Q: The target is a DUF427 domain-containing protein from Aurantimonadaceae.

Target sequence: MSLPSDLTFKTEAQSEPVIIRRHDAVIAATKAAVLVHAGEVPVYYVPRADVYEEHLVETEAGPAPIGTGRARFWSVTASGGGVEKAVWMLEDPTGDLESLTGHFGFDPDPFNITVG

Starting nanobody, numbered sequentially along the chain: QVQLQESGGGLVQPGGSLRLSCAASGFSSRYTIMGWFRQAPGKEREFVAASATRSGSTNYADSVKGRFTISTDNAKNTVYLQMNSLNSGDTAVYYCAAIKFFGGYFITAENYLYWGQGTQVTVSS

Structure prediction before any mutation:
């Protein structure tokens, strides 16, 4: 199966409440999540106001995990470490990604995400 | 901390074969693109091949299609590059790289967050 190199994105508003946890810590709780389909698995983006940033420590910026450009990255500290760069915010997103301005993206791997 | 370590490079005659390995540690291979890049002296680092670890989907540079095969062993967090029908144009340092793939552009080296130290492949008669 071929892995396409073209950049395509689809976003959809999540109408149900979304809670994102690392173990027992609530990292985000929102009714305004955006589900983004761009890679092989959808990713939730959450408005900054709905994220409990006390669990996050900003680390070095780098290449964005979606599209082109750069992102700011955070590691999660609520779990006792080991979850580096699991949360990001796109720097100056454009085009189809512009609606993600001011949103944190969440790596689906280290989190328990509940909807509804 | 993510670490990538290449192995399997060496000296080989034209027409020969080599198999490179890249062992990854410090992250889950789920949702990851594992890529191979190469750099010959005086040239820019160029894309060789990539594999999405979740689906097994692959992409190859035109110059290696049909001769190189990328594969993964997710139980060992290892990606392989089987290189057949080698010629002098394949002489380079080969680098393993990784990115969490949520829609990023994977054929551009600047988009990869993690890199190995490289392994030399030399094709000479």
């Amino acid at each position: 199966m071929s892995l396409p190199s073209d950049l395509t994105f689809k976003t959809e508003a999540q109408s149900e409440p979304v809670i994102i946890r690392r173990h027992d810590a609530v990292i985000a709780a929102t009714k305004a999540a955006v589900l983004v389909h761009a890679g092989e698995v959808p990713v939730y983006y959450v408005p900054r106001a709905d994220v409990y940033e006390e669990h996050l420590v900003e680390t070095e910026a780098g290449p964005a995990p979606i599209g082109t450009g750069r992102a700011r990255f955070w590691s999660v500290t609520a779990s006792g470490g080991g979850v580096e760069k699991a949360v990001w915010m796109l720097e100056d997103p454009t085009g189809d990604l512009e609606s993600l301005t001011g949103h944190f993206g969440f790596d689906p791997d280290p989190f328990n995400i509940t909807v509804g | 901390q993510v670490q990538l370590q290449e192995s399997g490079g060496g000296l080989v005659q034209p027409g020969g074969s080599l198999r490179l390995s890249c062992a990854a540690s410090g992250f889950s291979s789920r949702y990851t693109i594992m890529g191979w890049f190469r750099q010959a002296p005086g040239k820019e680092r160029e894309f060789v091949a990539a594999s999405a670890t979740r689906s097994g989907s692959t992409n190859y540079a035109d110059s290696v299609k049909g001769r190189f095969t990328i594969s993964t062993d997710n139980a060992k967090n290892t990606v392989y590059l089987q290189m057949n029908s080698l010629n002098s144009g394949d002489t380079a340092v080969y680098y393993c790289a990784a990115i969490k793939f949520f829609g990023g552009y994977f054929i551009t080296a600047e988009n990869y967050l993690y890199w190995g130290q490289g392994t030399q492949v030399t094709v000479s008669s």

All structures and outcomes here are computed predictions, not measurements.

What happens with Y31R and Y105T together?

A: The pair is predicted to be strongly deleterious. In the parent sequence, Tyr31 in CDR1 rests against the target's Val41, Pro108 and Asp109, and Tyr105 in CDR3 against its Leu7. The mutant cannot be placed reliably. Losing two aromatic surfaces may be responsible, but their effects cannot be separated.

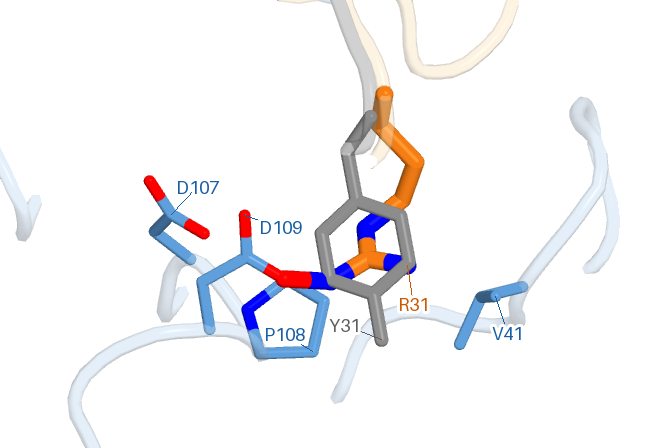
Y31R near the target's Val41, Pro108 and Asp109, with the old side chain gray, the new one orange and target residues blue. Here and below, any dashes link polar atoms that lie close in one sampled model; the text follows the consensus of the predictions, so the two can differ.

Q: What about Y105V alone?

A: Predicted affinity rises, and this mutant becomes the parent sequence. Where tyrosine met the target's Leu7, valine meets its Thr68, while the binder's Leu113 loses contact with the target's Pro63. A compact hydrophobic side chain may fit between these target loops more easily than a large ring.

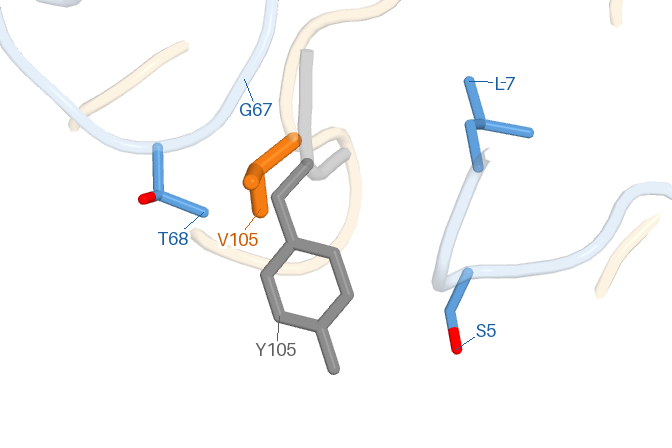
Y105V beside the target's Leu7, Gly67 and Thr68.

Q: How do N111Q and Y112F fare in CDR3?

A: The modelled interface deteriorates sharply, leaving no dependable binding arrangement. Asn111 lies against the target's Pro63, whereas Tyr112 has no lasting target contact. Adding a methylene group and removing a hydroxyl are modest changes, and the contacts do not explain so large a loss.

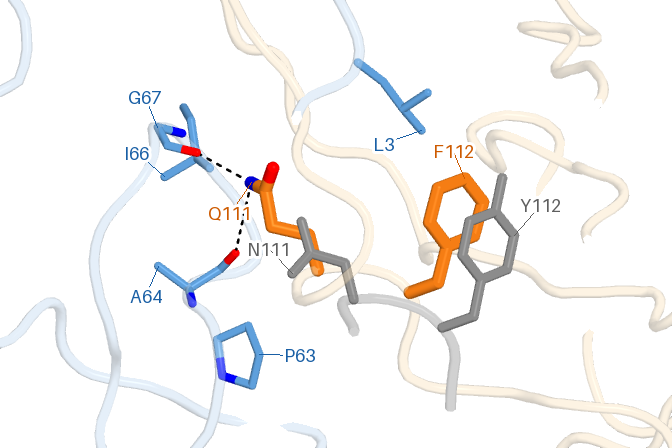
N111Q and Y112F, with the target's Pro63, Ile66 and Gly67.

Q: And R54K with G103S?

A: Predicted affinity falls steeply, and the mutant's position is uncertain. Arg54 in CDR2 hydrogen-bonds to the backbone of the target's Glu40 and touches its Val41. Gly103 in CDR3 forms backbone hydrogen bonds with the target's Pro65 and Gly67. Serine could crowd that close pairing, though lysine may also fail to replace arginine's bonding.

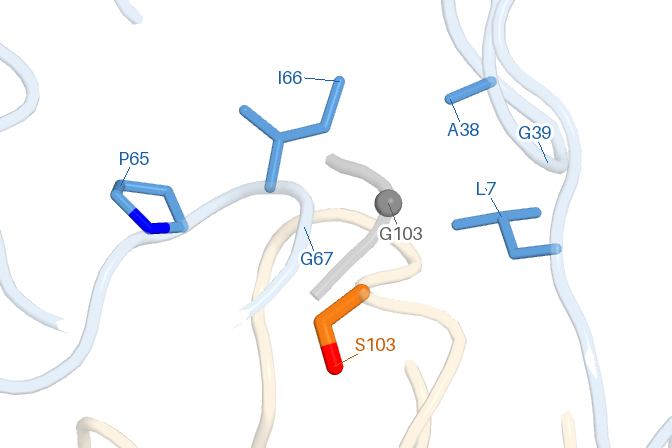
G103S near the target's Pro65, Ile66 and Gly67.

Q: What do T58L and F106D do?

A: Together they are predicted to be highly deleterious, with no reliable complex. Thr58 in CDR2 pairs its backbone with the target's Met1 and Leu3, and Phe106 in CDR3 covers the target's Leu3, Pro4 and Ser5. Both thus hold the target's N-terminal segment. Aspartate seems ill suited to that largely nonpolar patch, but leucine may contribute to the loss.

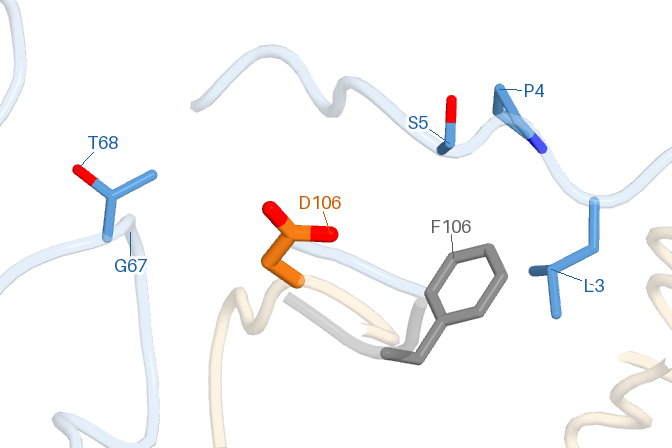
F106D laid onto the parent's pose, near the target's Leu3, Pro4 and Ser5.

Q: What is the effect of T53R with L113E?

A: The modelled interface improves greatly, and both mutations enter the parent sequence. Position 53 in CDR2 has no consistent target contact before or after. In CDR3, Glu113 forms a salt bridge with the target's Lys85, where leucine had no stable partner.

Elsewhere, the binder's Ser29 gains a hydrogen bond to the target's Asp107, and its Arg30 adds packing and a backbone hydrogen bond with the target's Asp109. The binder's Lys100, Val105 and Asn111 lose their respective interactions with the target's Asp109, Thr68 and Pro63. The new charge pair is a plausible benefit, but neither mutation is tested alone.

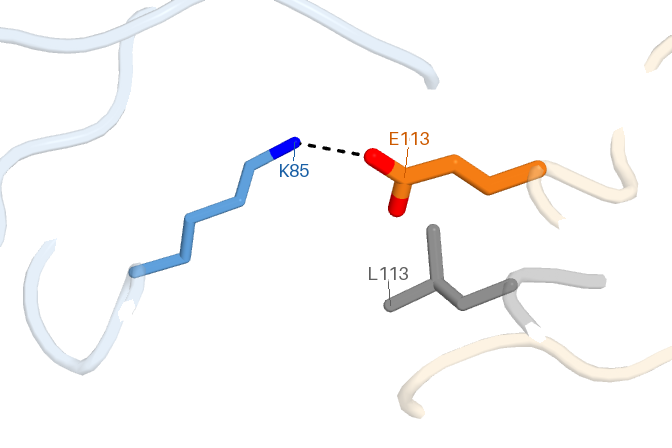
L113E beside the target's Lys85.

Q: How does I33M in CDR1 compare?

A: Predicted affinity falls a long way. Ile33 sits against the target's Leu3, a contact methionine does not sustain. The binder's Ser57 also leaves that leucine, and its Thr58 loses backbone bonds to the target's Met1 and Leu3, although its Ala52 and Ser55 gain contacts with the target's Glu40. Branched isoleucine may steady the target's N-terminus better than flexible methionine.

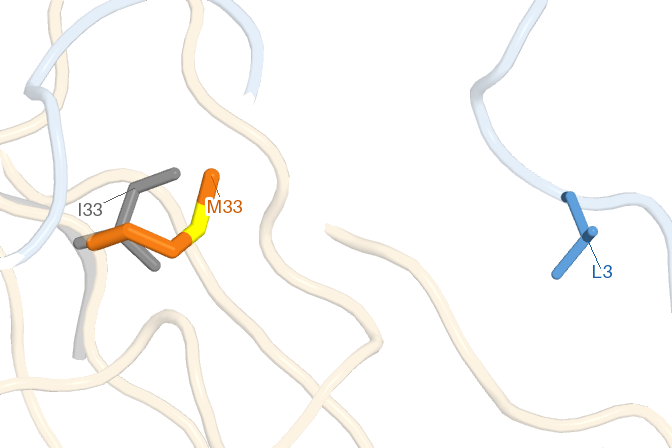
I33M beside the target's Leu3.

Q: What follows from F106H?

A: The modelled interface deteriorates markedly. Of phenylalanine's target partners, Leu3, Pro4 and Ser5, histidine retains only the serine. Backbone-directed hydrogen bonds also disappear, from the binder's Asn59 to the target's Leu3 and from its Gly104 to the target's Pro65. As the aspartate mutant hinted, this site seems to need a hydrophobic surface.

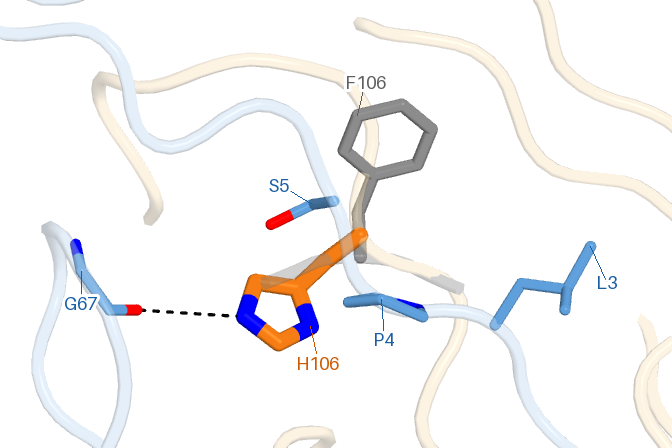
F106H near the target's Leu3, Pro4 and Ser5.

Q: And E110P in CDR3?

A: It is predicted to be neutral, so the parent sequence stays. Glutamate and proline both only graze the target's Pro63, suggesting that this position contributes little directly.

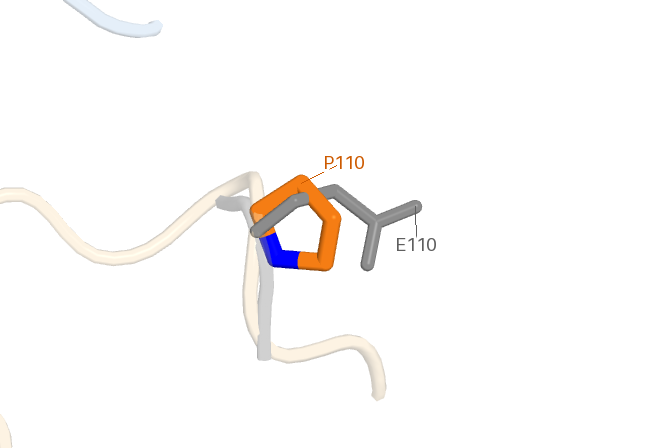
E110P, with no target residue close enough to be drawn.

Q: What does F102L do?

A: Predicted affinity drops sharply. Phe102 in CDR3 nestles among the target's Val41, Val43, Pro65, Trp88, Asp107 and Pro108. Leucine keeps the backbone hydrogen bond to Pro65 and much of the packing, but no longer reaches Val41 or Asp107. The pocket apparently needs the breadth of the ring as well as its hydrophobicity.

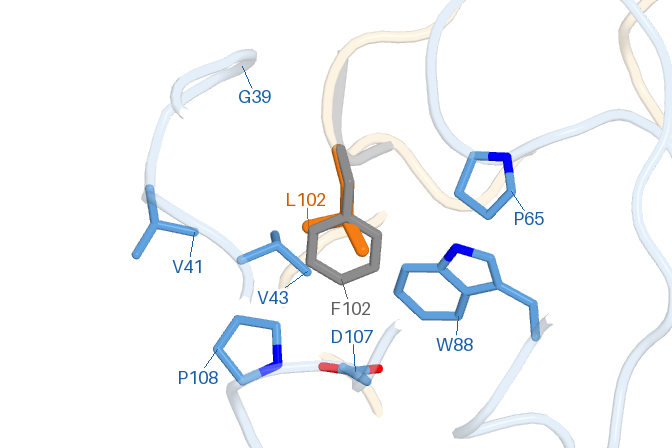
F102L among the target's Val41, Val43, Pro65, Trp88, Asp107 and Pro108.

Q: How about S55G with G103F?

A: This mutant is predicted to be severely deleterious and has no credible placement. Ser55 in CDR2 hydrogen-bonds to the target's Glu40 through a side chain that glycine lacks. Phenylalanine adds bulk where Gly103 lies close to the target's backbone at Pro65 and Gly67. Either change could matter.

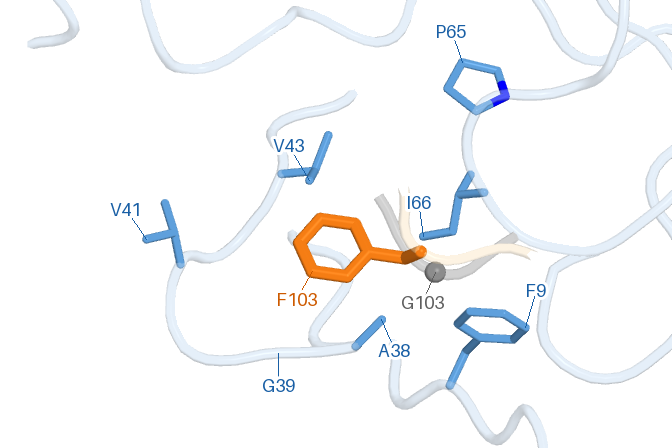
G103F near the target's Phe9, Val43, Pro65 and Ile66.

Q: What comes of A52Y and V105G?

A: The modelled interface deteriorates greatly, and no trustworthy arrangement emerges. Ala52 in CDR2 touches the target's Leu3. In the current parent, Val105 contacts the target's Leu7 and shares a backbone hydrogen bond with its Gly67. Tyrosine might overfill one site, while glycine might leave the other empty and loosen CDR3.

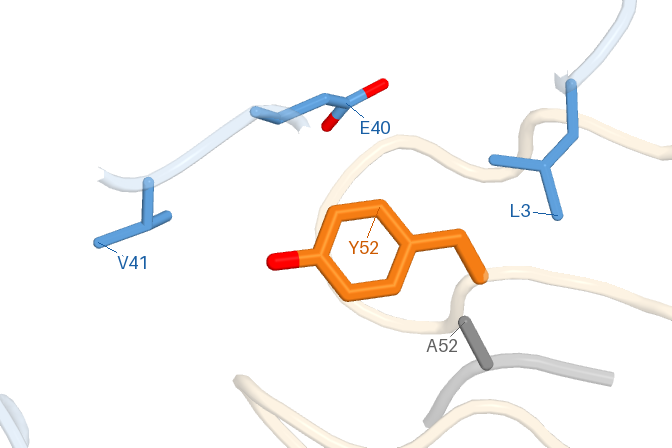
A52Y near the target's Leu3, Glu40 and Val41.

Q: And N111Y by itself?

A: Predicted affinity falls heavily, with the binder's placement unresolved. Asn111 now only brushes the target's Pro63, so that contact explains little. Both this and the earlier glutamine mutant enlarge the side chain, so limited room or a role in shaping CDR3 is possible.

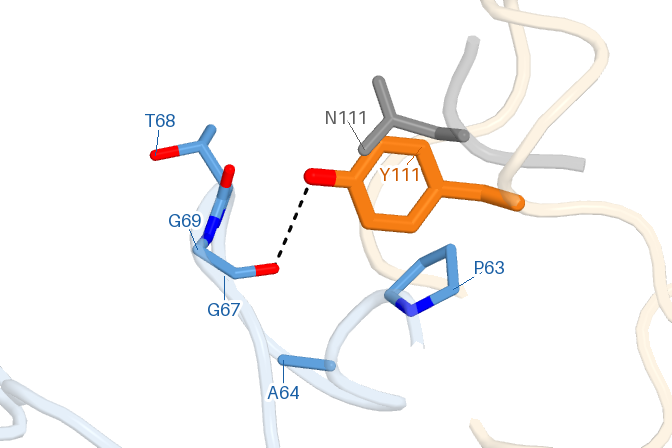
N111Y near the target's Pro63, Ala64 and Gly67.

Q: What happens with V105T?

A: It is predicted to be strongly deleterious. Threonine loses valine's packing on the target's Leu7 and its backbone bond to the target's Gly67, which it only skims. The binder's Arg30 also stops packing against the target's Asp109. The two side chains are similar in shape, so replacing a methyl with a polar hydroxyl is the likely problem.

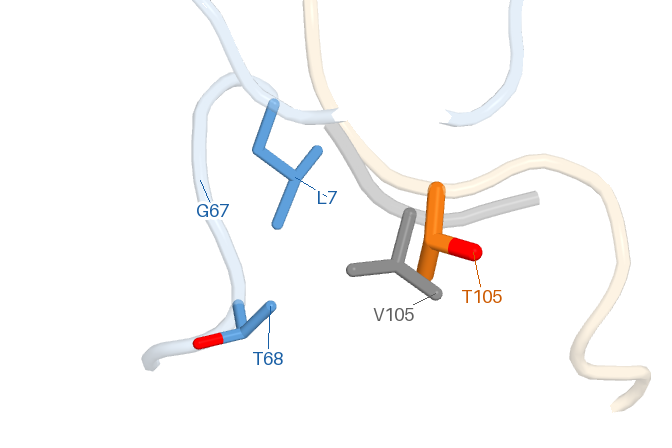
V105T beside the target's Leu7, Gly67 and Thr68.

Q: How does S29K in CDR1 fare?

A: The modelled interface deteriorates substantially. Serine hydrogen-bonds to the target's Asp107, but lysine finds no steady partner. The binder's Arg30 loses its backbone bond to the target's Asp109, and its Val105 leaves the target's Leu7. New contacts, from the binder's Arg54 to the target's Glu40 and Val41 and from its Asn111 to the target's Pro63, do not compensate. A short donor seems to fit better here than a long, positively charged one.

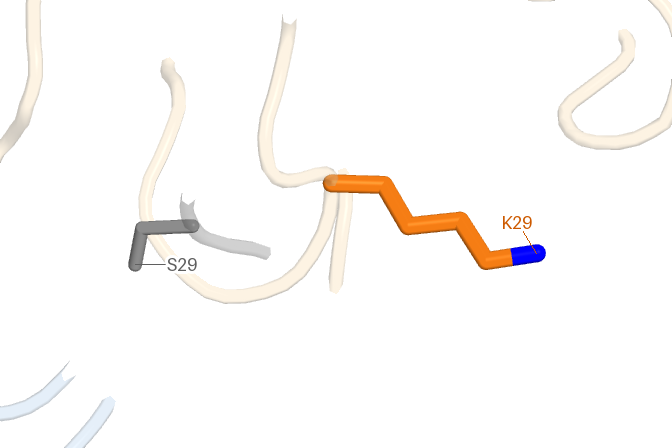
S29K, with the old binder laid onto the new pose and no target residue close enough to be drawn.

Q: What about S57T with G103F?

A: Predicted affinity again falls steeply, without a reliable complex. Ser57 in CDR2 lies against the target's Met1 and Leu3, and Gly103 bonds to its backbone at Pro65 and Gly67. Every mutant replacing Gly103 fares badly, suggesting there is no room for a side chain, although each carries a second mutation.

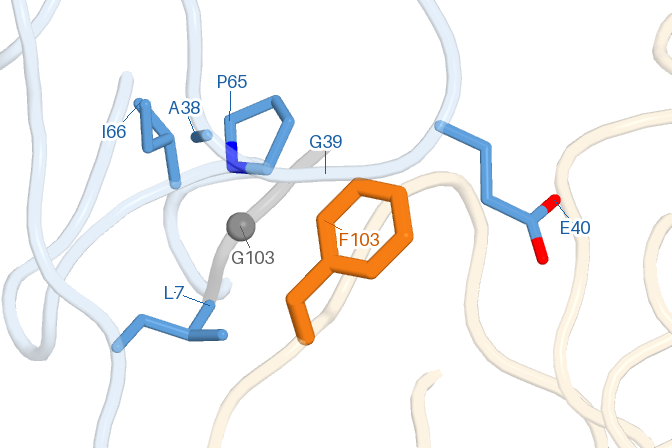
G103F near the target's Leu7, Gly39, Pro65 and Ile66.

Q: And N59D with K100R?

A: The pair is predicted to be deleterious. Asn59 in CDR2 hydrogen-bonds to the backbone of the target's Leu3, whereas aspartate, lacking the amide donor, only grazes Leu3 and Ser5. In CDR3, Arg100 keeps lysine's hydrogen bond to the backbone of the target's Lys85 and adds packing with that residue and the target's Phe73. However, it loses the salt bridge to the target's Asp107 and brings its positive charge near Lys85. Either mutation could account for the decline.

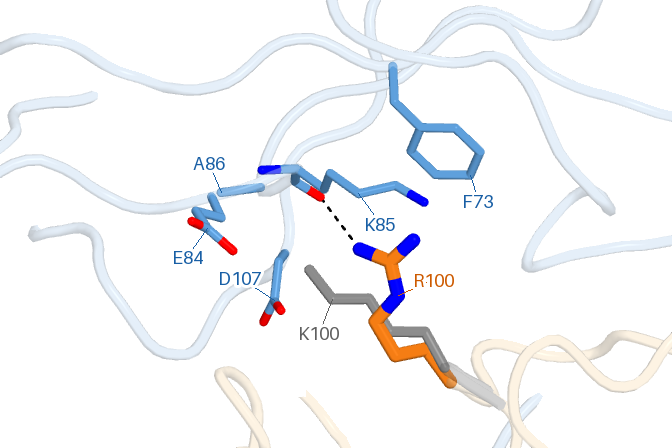
K100R near the target's Phe73, Lys85 and Asp107.

Q: What do Y31F and I107V do?

A: Predicted affinity is about unchanged, and the parent sequence is kept. Phe31 meets the target's Val41, Pro108 and Asp109 just as tyrosine does, suggesting that the hydroxyl is dispensable. At binder position 107 in CDR3, both isoleucine and valine make only marginal contact with the target's Ser5.

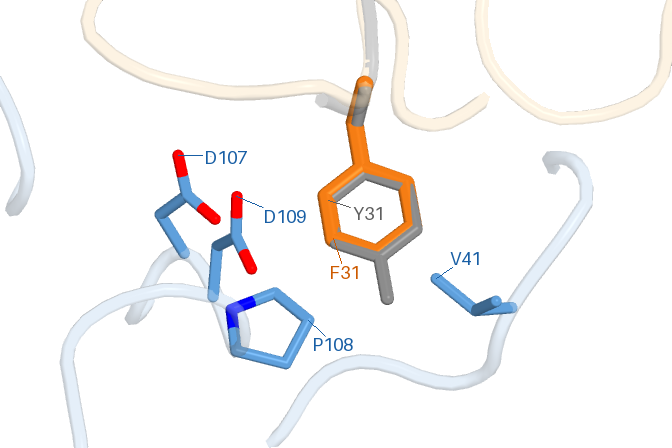
Y31F beside the target's Val41, Pro108 and Asp109.

Q: Which design is best overall?

A: The one carrying T53R, Y105V and L113E. Its predicted affinity is far above the starting design's, and its modelled interface is moderately confident.

Final sequence: QVQLQESGGGLVQPGGSLRLSCAASGFSSRYTIMGWFRQAPGKEREFVAASARRSGSTNYADSVKGRFTISTDNAKNTVYLQMNSLNSGDTAVYYCAAIKFFGGVFITAENYEYWGQGTQVTVSS

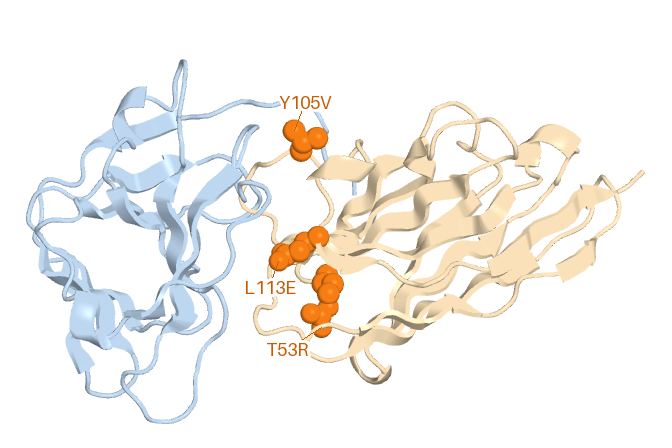
The whole final complex, with the target pale blue, the binder pale orange and side chains that differ from the start as orange spheres.

Q: What does this target want from a binder?

A: The predictions favor a CDR3 with a broad aromatic ring at 102, filling the pocket around the target's Val43, Pro65 and Trp88. Glycines at 103 and 104 bond to the neighboring target backbone, and a compact hydrophobic valine suits 105. The target's N-terminus is best held by the binder's hydrophobic Ile33 and Phe106, with backbone pairing from Thr58 and a hydrogen bond from Asn59. An aromatic ring at binder position 31 covers the target's Val41 and Pro108.

Around this core, the favored design matches polar partners: the binder's Ser29 and Lys100 with the target's Asp107, its Arg30 with the target's Asp109, and its Glu113, introduced alongside Arg53, with the target's Lys85. The predictions argue against polar side chains at 105 or 106, leucine at 102, methionine at 33, lysine at 29, bulk at 111 and, less certainly, any side chain at 103.